Oligo-1,6-glucosidase from Staphylococcus, possibly a single domain of it: MSINVEQQEADDHSILQFYKDLIQLKKSDDTFTYGEFNLIDSENSSIFAYTRTLNNKTAVIVSNLTNQTVSLKTDLELNKGDLKLHNYDTEINTDNIKPFEAFVTMI
Starting nanobody, numbered sequentially along the chain: QVQLVETGGGLVQAGGSLRLSCAASGNNILIFYMGWYRQAPGKQRELVAAINSEGVILYADSVQGRFTISRDNAKNAVYLQMNSLTPEDTAVYFCNALIADEEDLDDVRGYWGQGTQVTVSS

Predicted complex (target, then binder):
Amino acid sequence: MSINVEQQEADDHSILQFYKDLIQLKKSDDTFTYGEFNLIDSENSSIFAYTRTLNNKTAVIVSNLTNQTVSLKTDLELNKGDLKLHNYDTEINTDNIKPFEAFVTMI
Amino acid sequence: QVQLVETGGGLVQAGGSLRLSCAASGNNILIFYMGWYRQAPGKQRELVAAINSEGVILYADSVQGRFTISRDNAKNAVYLQMNSLTPEDTAVYFCNALIADEEDLDDVRGYWGQGTQVTVSS
Repeated sequence: MSINVEQQEADDHSILQFYKDLIQLKKSDDTFTYGEFNLIDSENSSIFAYTRTLNNKTAVIVSNLTNQTVSLKTDLELNKGDLKLHNYDTEINTDNIKPFEAFVTMI
Repeated sequence: QVQLVETGGGLVQAGGSLRLSCAASGNNILIFYMGWYRQAPGKQRELVAAINSEGVILYADSVQGRFTISRDNAKNAVYLQMNSLTPEDTAVYFCNALIADEEDLDDVRGYWGQGTQVTVSS
């Protein structure tokens, strides 16, 4: 791939929009700023995956910055959460976090 | 206009160490993440390490335990300390960052450095 990655950004424009939307969530919900931070699947260094918990409300933030499908090991029931952001229109599948897939769900 | 300025790289013997650095130029910028990708001849570009604004750090499995990413928020910079290098680490290393203007958070852009060659000889 060339160093000028306009093609990748066009294919992943949704990752840019995801981060724009995440900023808005951080402005509107103290969980993202003051919530207790914890890594999810801390042995998995292929994706950003973590939680922020405040007052029994837990935000789950996941983003895959690779062009590979990765799995996320977690006991959290992400499909039962309140999905706030997702740059794919399919159901979250923790066995198959798609290339550049990112989401925020509240549980 | 934001630019990523990369330094470091070069030729090193197997078992040796190198330190890469990347600084984002610009005033009033908000950095969502910075990190490093690499591309070896004949291979696809792959993530090496990244650190986000929350302090979460990623490493590729192949570098875990050998490479350390760190940041200096005052300089808007990240550093990649690469220890125990092997010939398999030979690649062009690219700094990558996702950055917005603090005054216009809807204008988020991806930036890439020009790349720096790392060559590890046996």
Everything said here about structure and binding is computed, not measured in a laboratory.

Trial 1 makes two mutations, Y59T in the second binding loop (CDR2) and Y111V in the third (CDR3). The new design ranks far higher in silico and becomes the parent, the design that later trials build on. The starting design has no reliable predicted pose, so there are no earlier contacts to compare. In the new model, Thr59 only grazes the target's Ser45, and Val111 has no lasting contact with the target. Those contacts don't account for so large a gain, and the two mutations can't be separated.

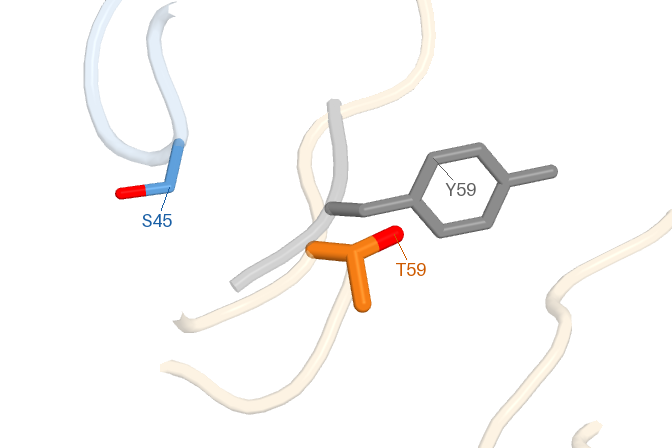
Y59T in close-up, with the old side chain in gray, the new one in orange and the target's Ser45 in blue. These views use one predicted model apiece and draw its polar contacts as dashes; the text follows the consensus of the predictions, so the two can differ.

Trial 2 tests I51L + N52W, neighbors in CDR2. The pair ranks far lower than the parent, which stays in place. In the parent, Asn52 rests against the target's Phe48, while Ile51 only brushes it. With the mutations, the predicted pose is no longer dependable, so no new contacts can be read. Tryptophan is much bulkier than asparagine, and crowding beside Phe48 is a plausible cause.

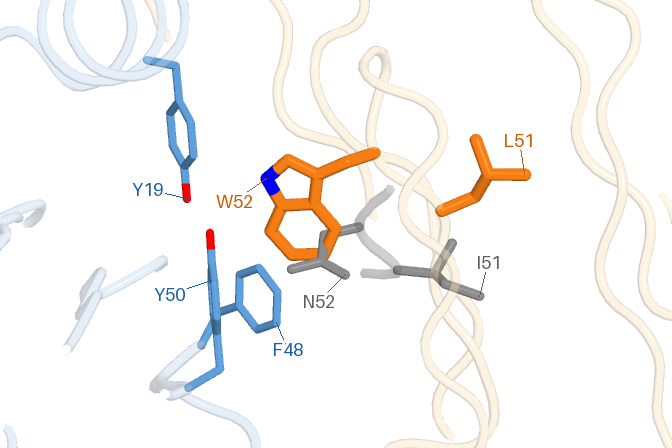
N52W and I51L beside the target's Tyr19, Phe48 and Tyr50.

Trial 3 combines E54V and T59W in CDR2 with L105M in CDR3. It underperforms the parent in silico by a wide margin and is dropped. Glu54 has the most to lose: in the parent it forms a salt bridge with the target's Arg52 and packs against Phe37 and Tyr50. Leu105 sits against Ile23, and Thr59 has only its light touch on Ser45. The variant has no trustworthy pose. Valine carries no charge, so losing the attraction to Arg52 probably hurts, though three mutations share the result.

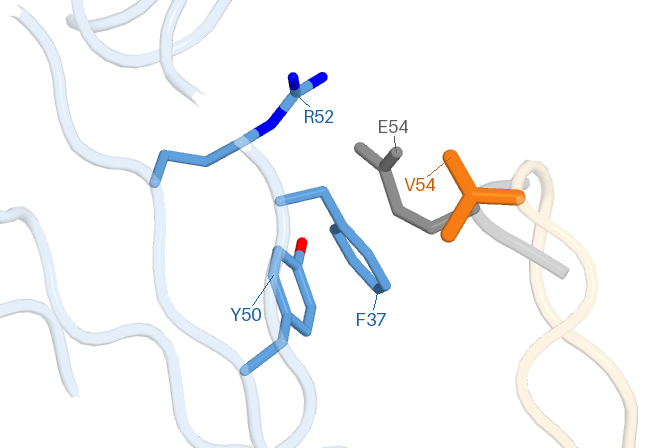
E54V, laid onto the parent's pose, with the target's Phe37, Tyr50 and Arg52.

Trial 4 returns to the pair of positions from trial 2, now with I51V + N52I. This version also ranks far lower, and the parent stands. The contacts at stake are the same: Asn52 against the target's Phe48, with Ile51 at its edge. Isoleucine is bulkier than asparagine and lacks its polar group, which may suit this spot poorly. The model's pose is too uncertain to show what replaces the old contacts.

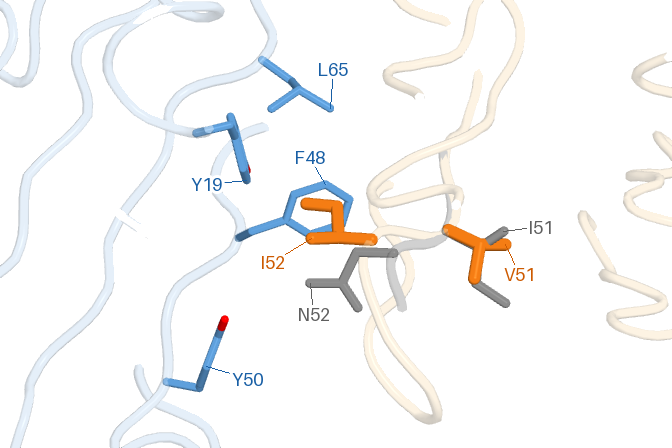
N52I and I51V, laid onto the parent's pose, near the target's Tyr19, Phe48, Tyr50 and Leu65.

Trial 5 pairs E54L with V56Y, both in CDR2. The design ranks far lower in silico, so the parent is kept. Glu54 again gives up its negative charge opposite the target's Arg52. Val56, meanwhile, is a small hydrophobic residue nestled against Phe37, Leu39 and Phe48, and tyrosine is considerably larger. Either change could be harmful, but the trial can't say which matters more, and no firm pose emerges.

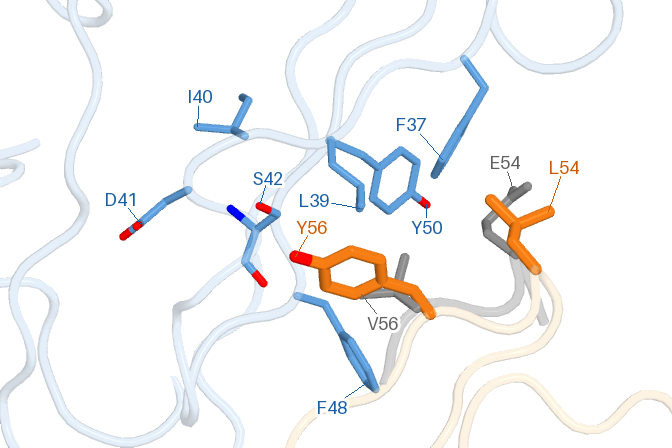
V56Y and E54L, laid onto the parent's pose, with target residues including Phe37, Leu39, Phe48 and Tyr50.

Trial 6 spreads its mutations over all three loops: Y33W in CDR1, T59H in CDR2 and V108W in CDR3. It falls far below the parent, which remains the base. Tyr33 packs against the target's Tyr19, Phe48 and Leu65, and Val108 against Leu16 and Lys20. Both become tryptophan, and the added bulk may be hard to fit at two places at once. The prediction doesn't settle on a pose, so this remains an inference.

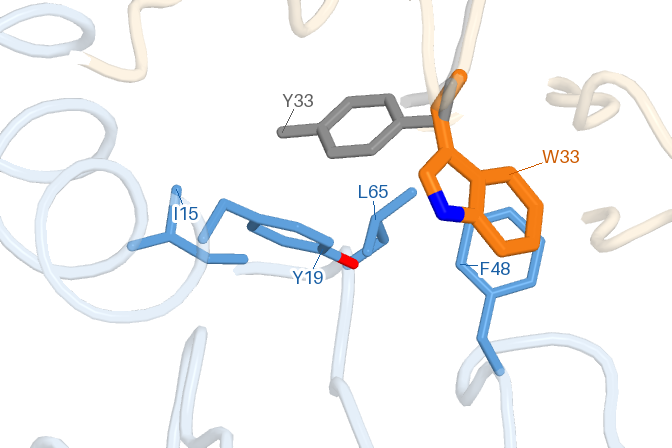
Y33W, laid onto the parent's pose, with the target's Ile15, Tyr19, Phe48 and Leu65.

Trial 7 makes two gentle-looking mutations, L58V in CDR2 and L105I in CDR3. Even so, the result ranks far lower, and the parent carries on. Leu58 is among the busiest residues in the parent, lying against the target's Ser45, Ser46, Ile47, Phe48 and Leu65. Valine is shorter and may fill that space less well. Leu105, which packs on Ile23, becomes an isomer of the same size, so its part is harder to explain.

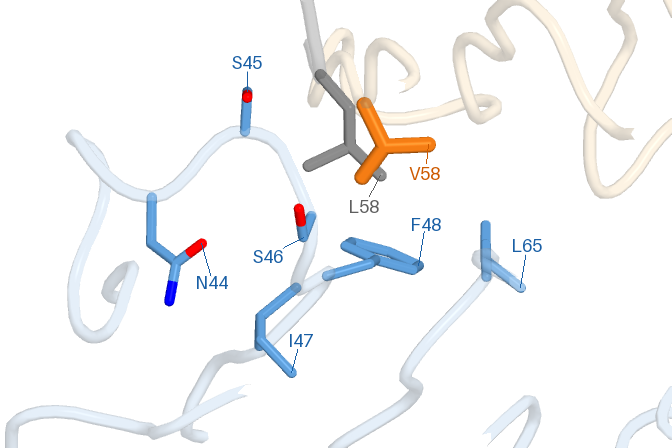
L58V among the target's Asn44, Ser45, Ser46, Ile47, Phe48 and Leu65.

Trial 8 tries N52F + L58Q + L105Y. The triple mutant underperforms in silico, again by a large margin, and isn't carried forward. It disturbs three contact points: Asn52 on the target's Phe48, Leu58 on the stretch from Ser45 to Phe48 plus Leu65, and Leu105 on Ile23. Glutamine puts a polar group where a hydrophobic side chain sat, a likely cost. The other two mutations bring in large aromatic rings, and their shares can't be told apart.

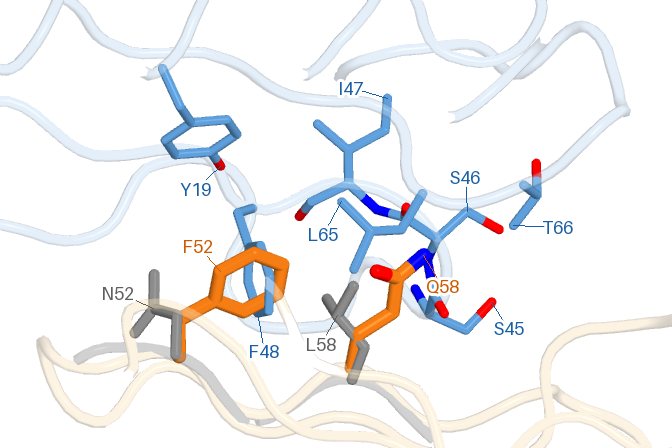
L58Q and N52F, laid onto the parent's pose, with target residues including Ser45, Ile47, Phe48 and Leu65.

Trial 9 stays within CDR3, with D106S + V108D. It ranks far lower than the parent, and the parent holds. Asp106 hydrogen-bonds to the target's Lys20 through its backbone, so changing its side chain need not remove that bond directly. Val108 packs on Leu16 and Lys20. Aspartate might be expected to attract Lys20, but it also sets a charge beside hydrophobic Leu16, which may be the greater problem. No clear pose is available to test this.

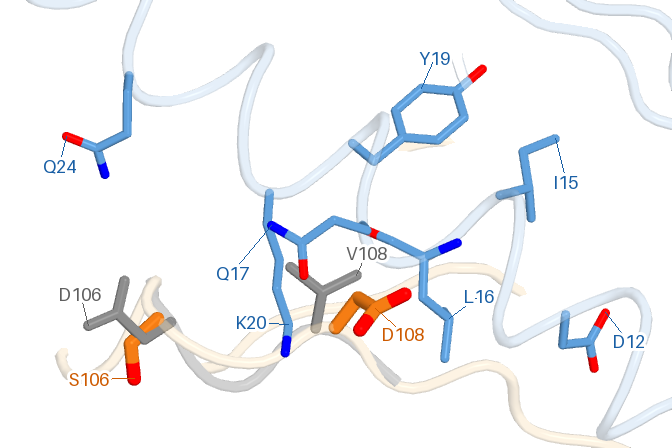
V108D and D106S, laid onto the parent's pose, with target residues including Leu16, Lys20 and Gln24.

Trial 10 joins L58Y in CDR2 to V108H in CDR3. The design drops far below the parent in the ranking and is set aside. Leu58 loses its compact, aliphatic shape to a larger aromatic ring in the crowded spot around the target's Ile47, Phe48 and Leu65. At position 108, the small hydrophobic valine facing Leu16 and Lys20 gives way to a larger, more polar histidine. Poor fit at either site is plausible, but the model offers no steady pose.

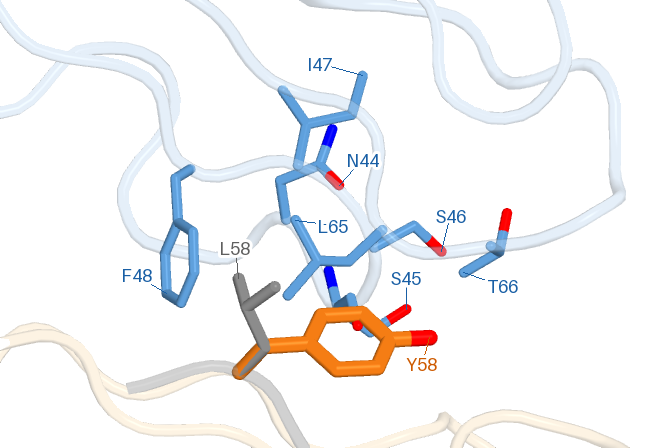
L58Y, laid onto the parent's pose, with target residues including Ser45, Ile47, Phe48 and Leu65.

Trial 11 combines Y33H in CDR1 with N52R in CDR2. It ranks far lower in silico, leaving the parent unchanged. Both positions meet the target's Phe48, and Tyr33 also reaches Tyr19 and Leu65. Histidine keeps an aromatic ring, but a smaller and more polar one, while arginine brings length and positive charge in place of the compact asparagine. Together they probably weaken the fit around Phe48, although the pose is too unsure to confirm it.

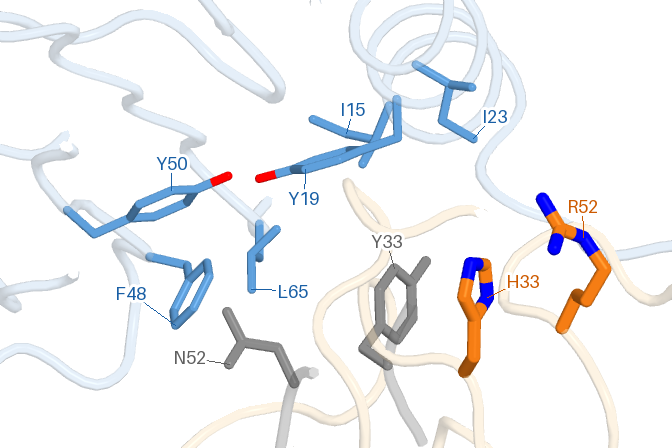
Y33H and N52R near target residues including Tyr19, Phe48, Tyr50 and Leu65.

Trial 12 tests Y33Q + V108L. It too ranks far below the parent, but this time the altered contacts are visible. Gln33 gains a hydrogen bond to the target's Tyr19 and still packs on Phe48, yet it no longer reaches Leu65. Leu108 keeps Lys20, gives up Leu16, and picks up Tyr19 and Ile23. Elsewhere, the binder's Tyr37 loses its hydrogen bond to the backbone of Leu65, and Leu47 comes away from Thr66. The new contacts evidently don't make up for the losses in the prediction. The parent stays.

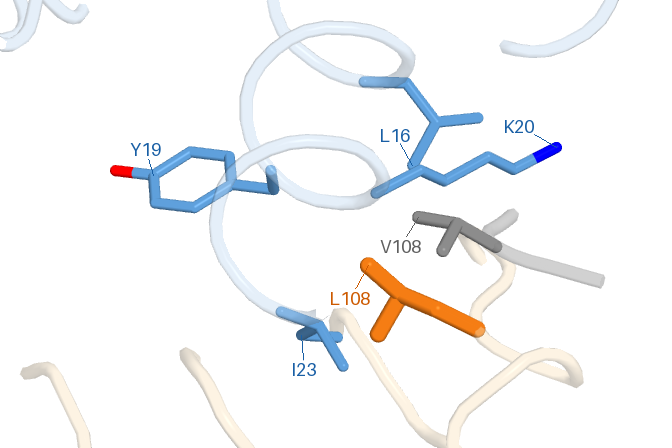
V108L with the target's Leu16, Tyr19, Lys20 and Ile23.

Trial 13 makes F32L in CDR1 and T59Y in CDR2, the second restoring the residue of the starting design. The pair ranks far lower, and the parent is retained. Phe32 packs on the target's Tyr19 and Ile23, whereas Thr59 merely skims Ser45. Leucine is hydrophobic too but has no aromatic ring. With no dependable pose for the variant, the contacts leave the size of the drop unexplained.

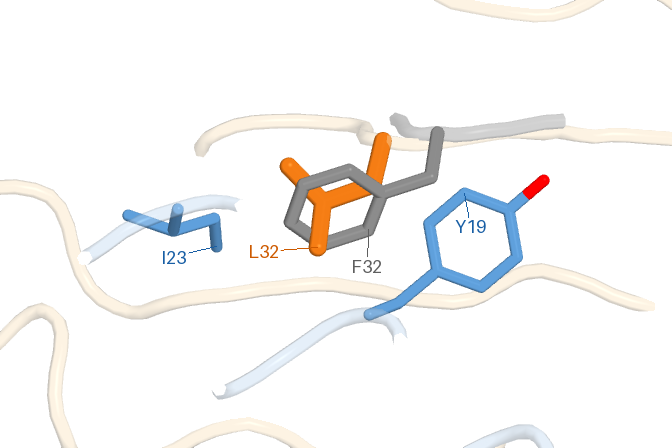
F32L with the target's Tyr19 and Ile23.

Trial 14 brings T59Y back, now with L58I in CDR2 and G110S in CDR3. The triple mutant outperforms the parent in silico and replaces it. Ile58 keeps every contact Leu58 had, and Ser110 touches the target's Leu16 as lightly as the glycine did. At position 59, a hydrogen bond now links the binder's backbone to that of Ser45. Tyr33 adds packing on Ile15, and the binder's Gln64 hydrogen-bonds to Ser45. These extra contacts may explain the gain, but they can't be assigned to any one mutation.

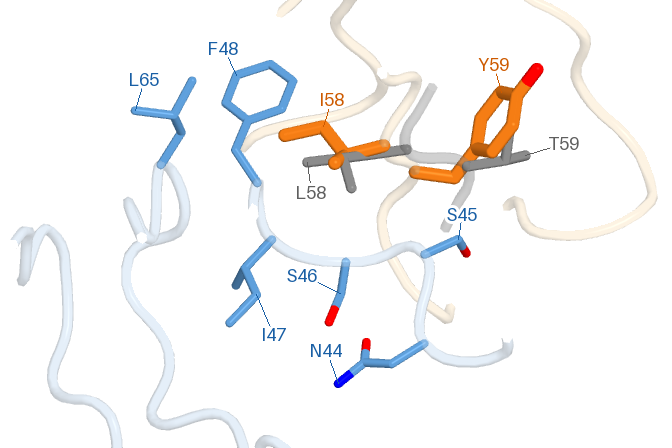
L58I and T59Y with the target's Asn44, Ser45, Ser46, Ile47, Phe48 and Leu65.

Trial 15 applies Y33K + E54S to the new parent. The outcome is a far lower rank, so that parent stays. Tyr33 packs on the target's Ile15, Tyr19, Phe48 and Leu65, and lysine offers a charged, flexible chain instead of a ring. Serine at 54 is small and uncharged, so it can't keep the salt bridge with Arg52. Both losses look costly, though the variant's own pose is unreliable.

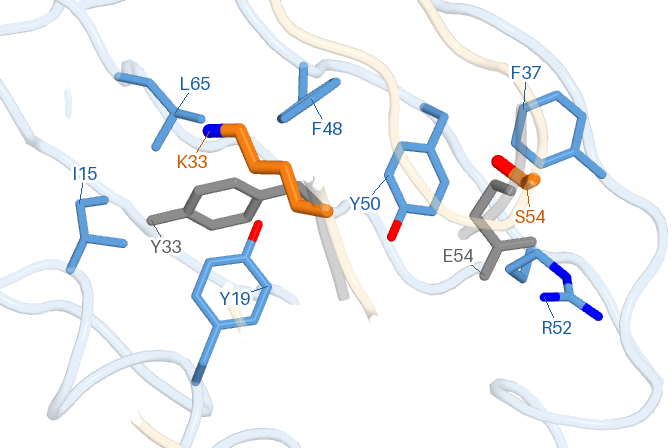
E54S and Y33K, laid onto the parent's pose, with target residues including Tyr19, Phe48, Tyr50 and Arg52.

Trial 16 pairs F32L with L98V, at the start of CDR3. The design ranks higher than its parent and takes over. Leu32 retains the packing on the target's Tyr19 and Ile23, while position 98 switches from Tyr19 to Leu16. Glu54 gains a second salt bridge, to Lys26, and Tyr33 lets go of Ile15. The added charge pairing is a reasonable explanation, but the two mutations act together here.

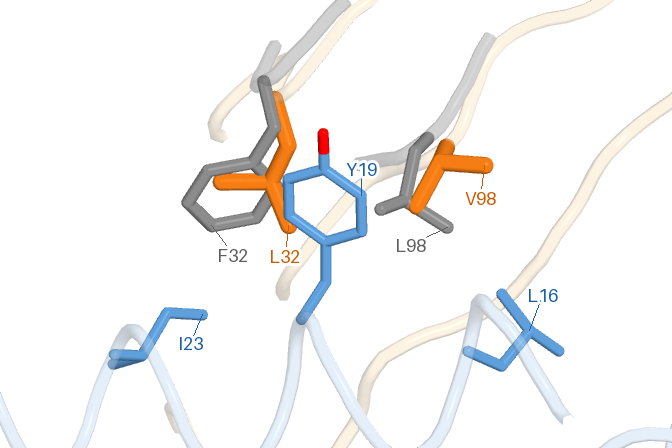
F32L and L98V with the target's Leu16, Tyr19 and Ile23.

Trial 17 makes I58L in CDR2 with R109G and S110G in CDR3. It underperforms the parent heavily in silico and goes no further. Leu58 preserves all the contacts of Ile58. In CDR3, Ser110's packing on the target's Leu16 thins to faint touches on Asn4, Val5 and Leu16, while Gly109 grazes Ile3 and Leu16. The whole pose shifts as well. Two glycines probably make the loop more flexible, which could loosen its hold.

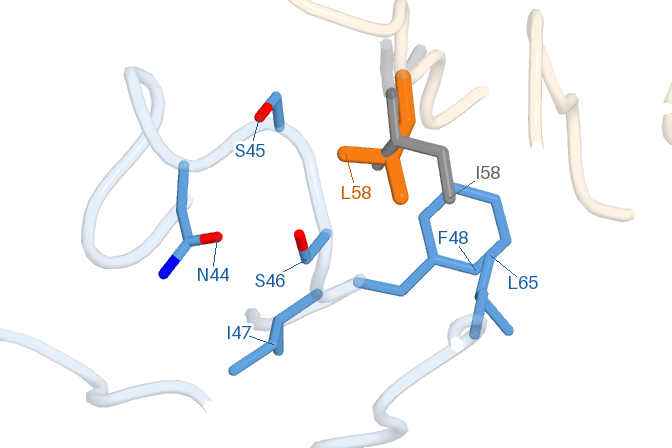
I58L with the target's Asn44, Ser45, Ser46, Ile47, Phe48 and Leu65.

Trial 18 combines L32F + I58L + S110G. It ranks lower than the parent, by a plain rather than a large margin, and the parent is kept. Phe32 and Leu58 hold the same contacts as the residues they replace. Gly110 only skims the target's Leu16, and Glu54 loses its salt bridge with Lys26. Val98 and Val108 both gain packing on Tyr19, but this doesn't offset the rest in the prediction. The lost charge pairing may contribute.

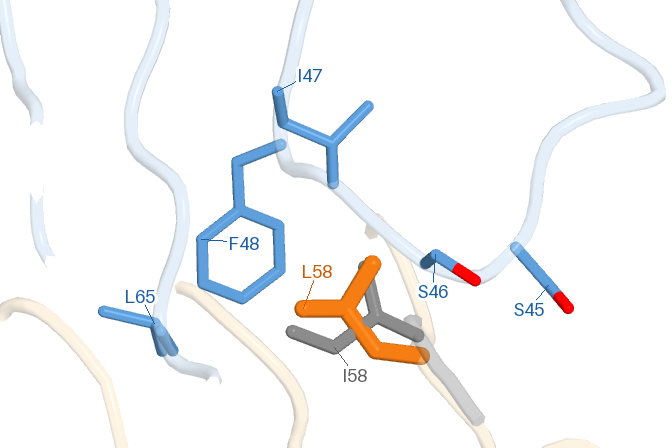
I58L with the target's Ser45, Ser46, Ile47, Phe48 and Leu65.

The best design overall is the one from trial 16, predicted to rank far above the start. It differs from the starting nanobody by F32L, L58I, L98V, G110S and Y111V, with Tyr59 back in place: QVQLVETGGGLVQAGGSLRLSCAASGNNILILYMGWYRQAPGKQRELVAAINSEGVIIYADSVQGRFTISRDNAKNAVYLQMNSLTPEDTAVYFCNAVIADEEDLDDVRSVWGQGTQVTVSS

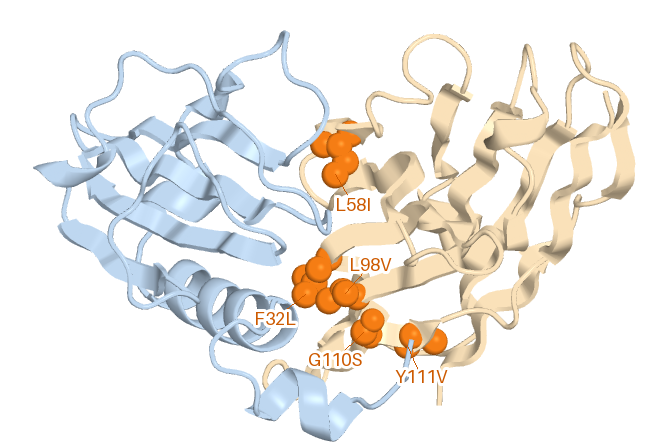
The whole final complex, with the target in pale blue, the binder in pale orange and the side chains that differ from the start as orange spheres.

What does this target want from a binder? The predictions favor a mostly hydrophobic surface with a well-placed negative charge. Around the target's Phe48 and Leu65, they favor tyrosine at 33, asparagine at 52, a small valine at 56 and a medium-sized aliphatic residue at 58. Leucine and isoleucine make the same contacts at 58, while designs with valine, glutamine or tyrosine there rank far lower.

Glutamate at 54 has the clearest chemical logic, facing the target's Arg52 and, in the best design, Lys26. All three uncharged replacements appear in designs that fall far behind. Along the target's helices, the predictions favor a hydrophobic residue at 32 against Tyr19 and Ile23, leucine at 105 against Ile23 and Lys27, and a small valine at 108 by Lys20. Leucine and phenylalanine both fit at 32, and their ranking depends on the accompanying mutations. Serine at 110 packs on Leu16 better than glycine does.

The predictions advise against removing the charge at 54, enlarging 52 or 56, or replacing Tyr33, even with another aromatic residue. They also give no support to the changes tried at 105 and 108, including conservative ones. Every trial changes at least two positions, so these are patterns across combinations, not proof of what any single mutation does.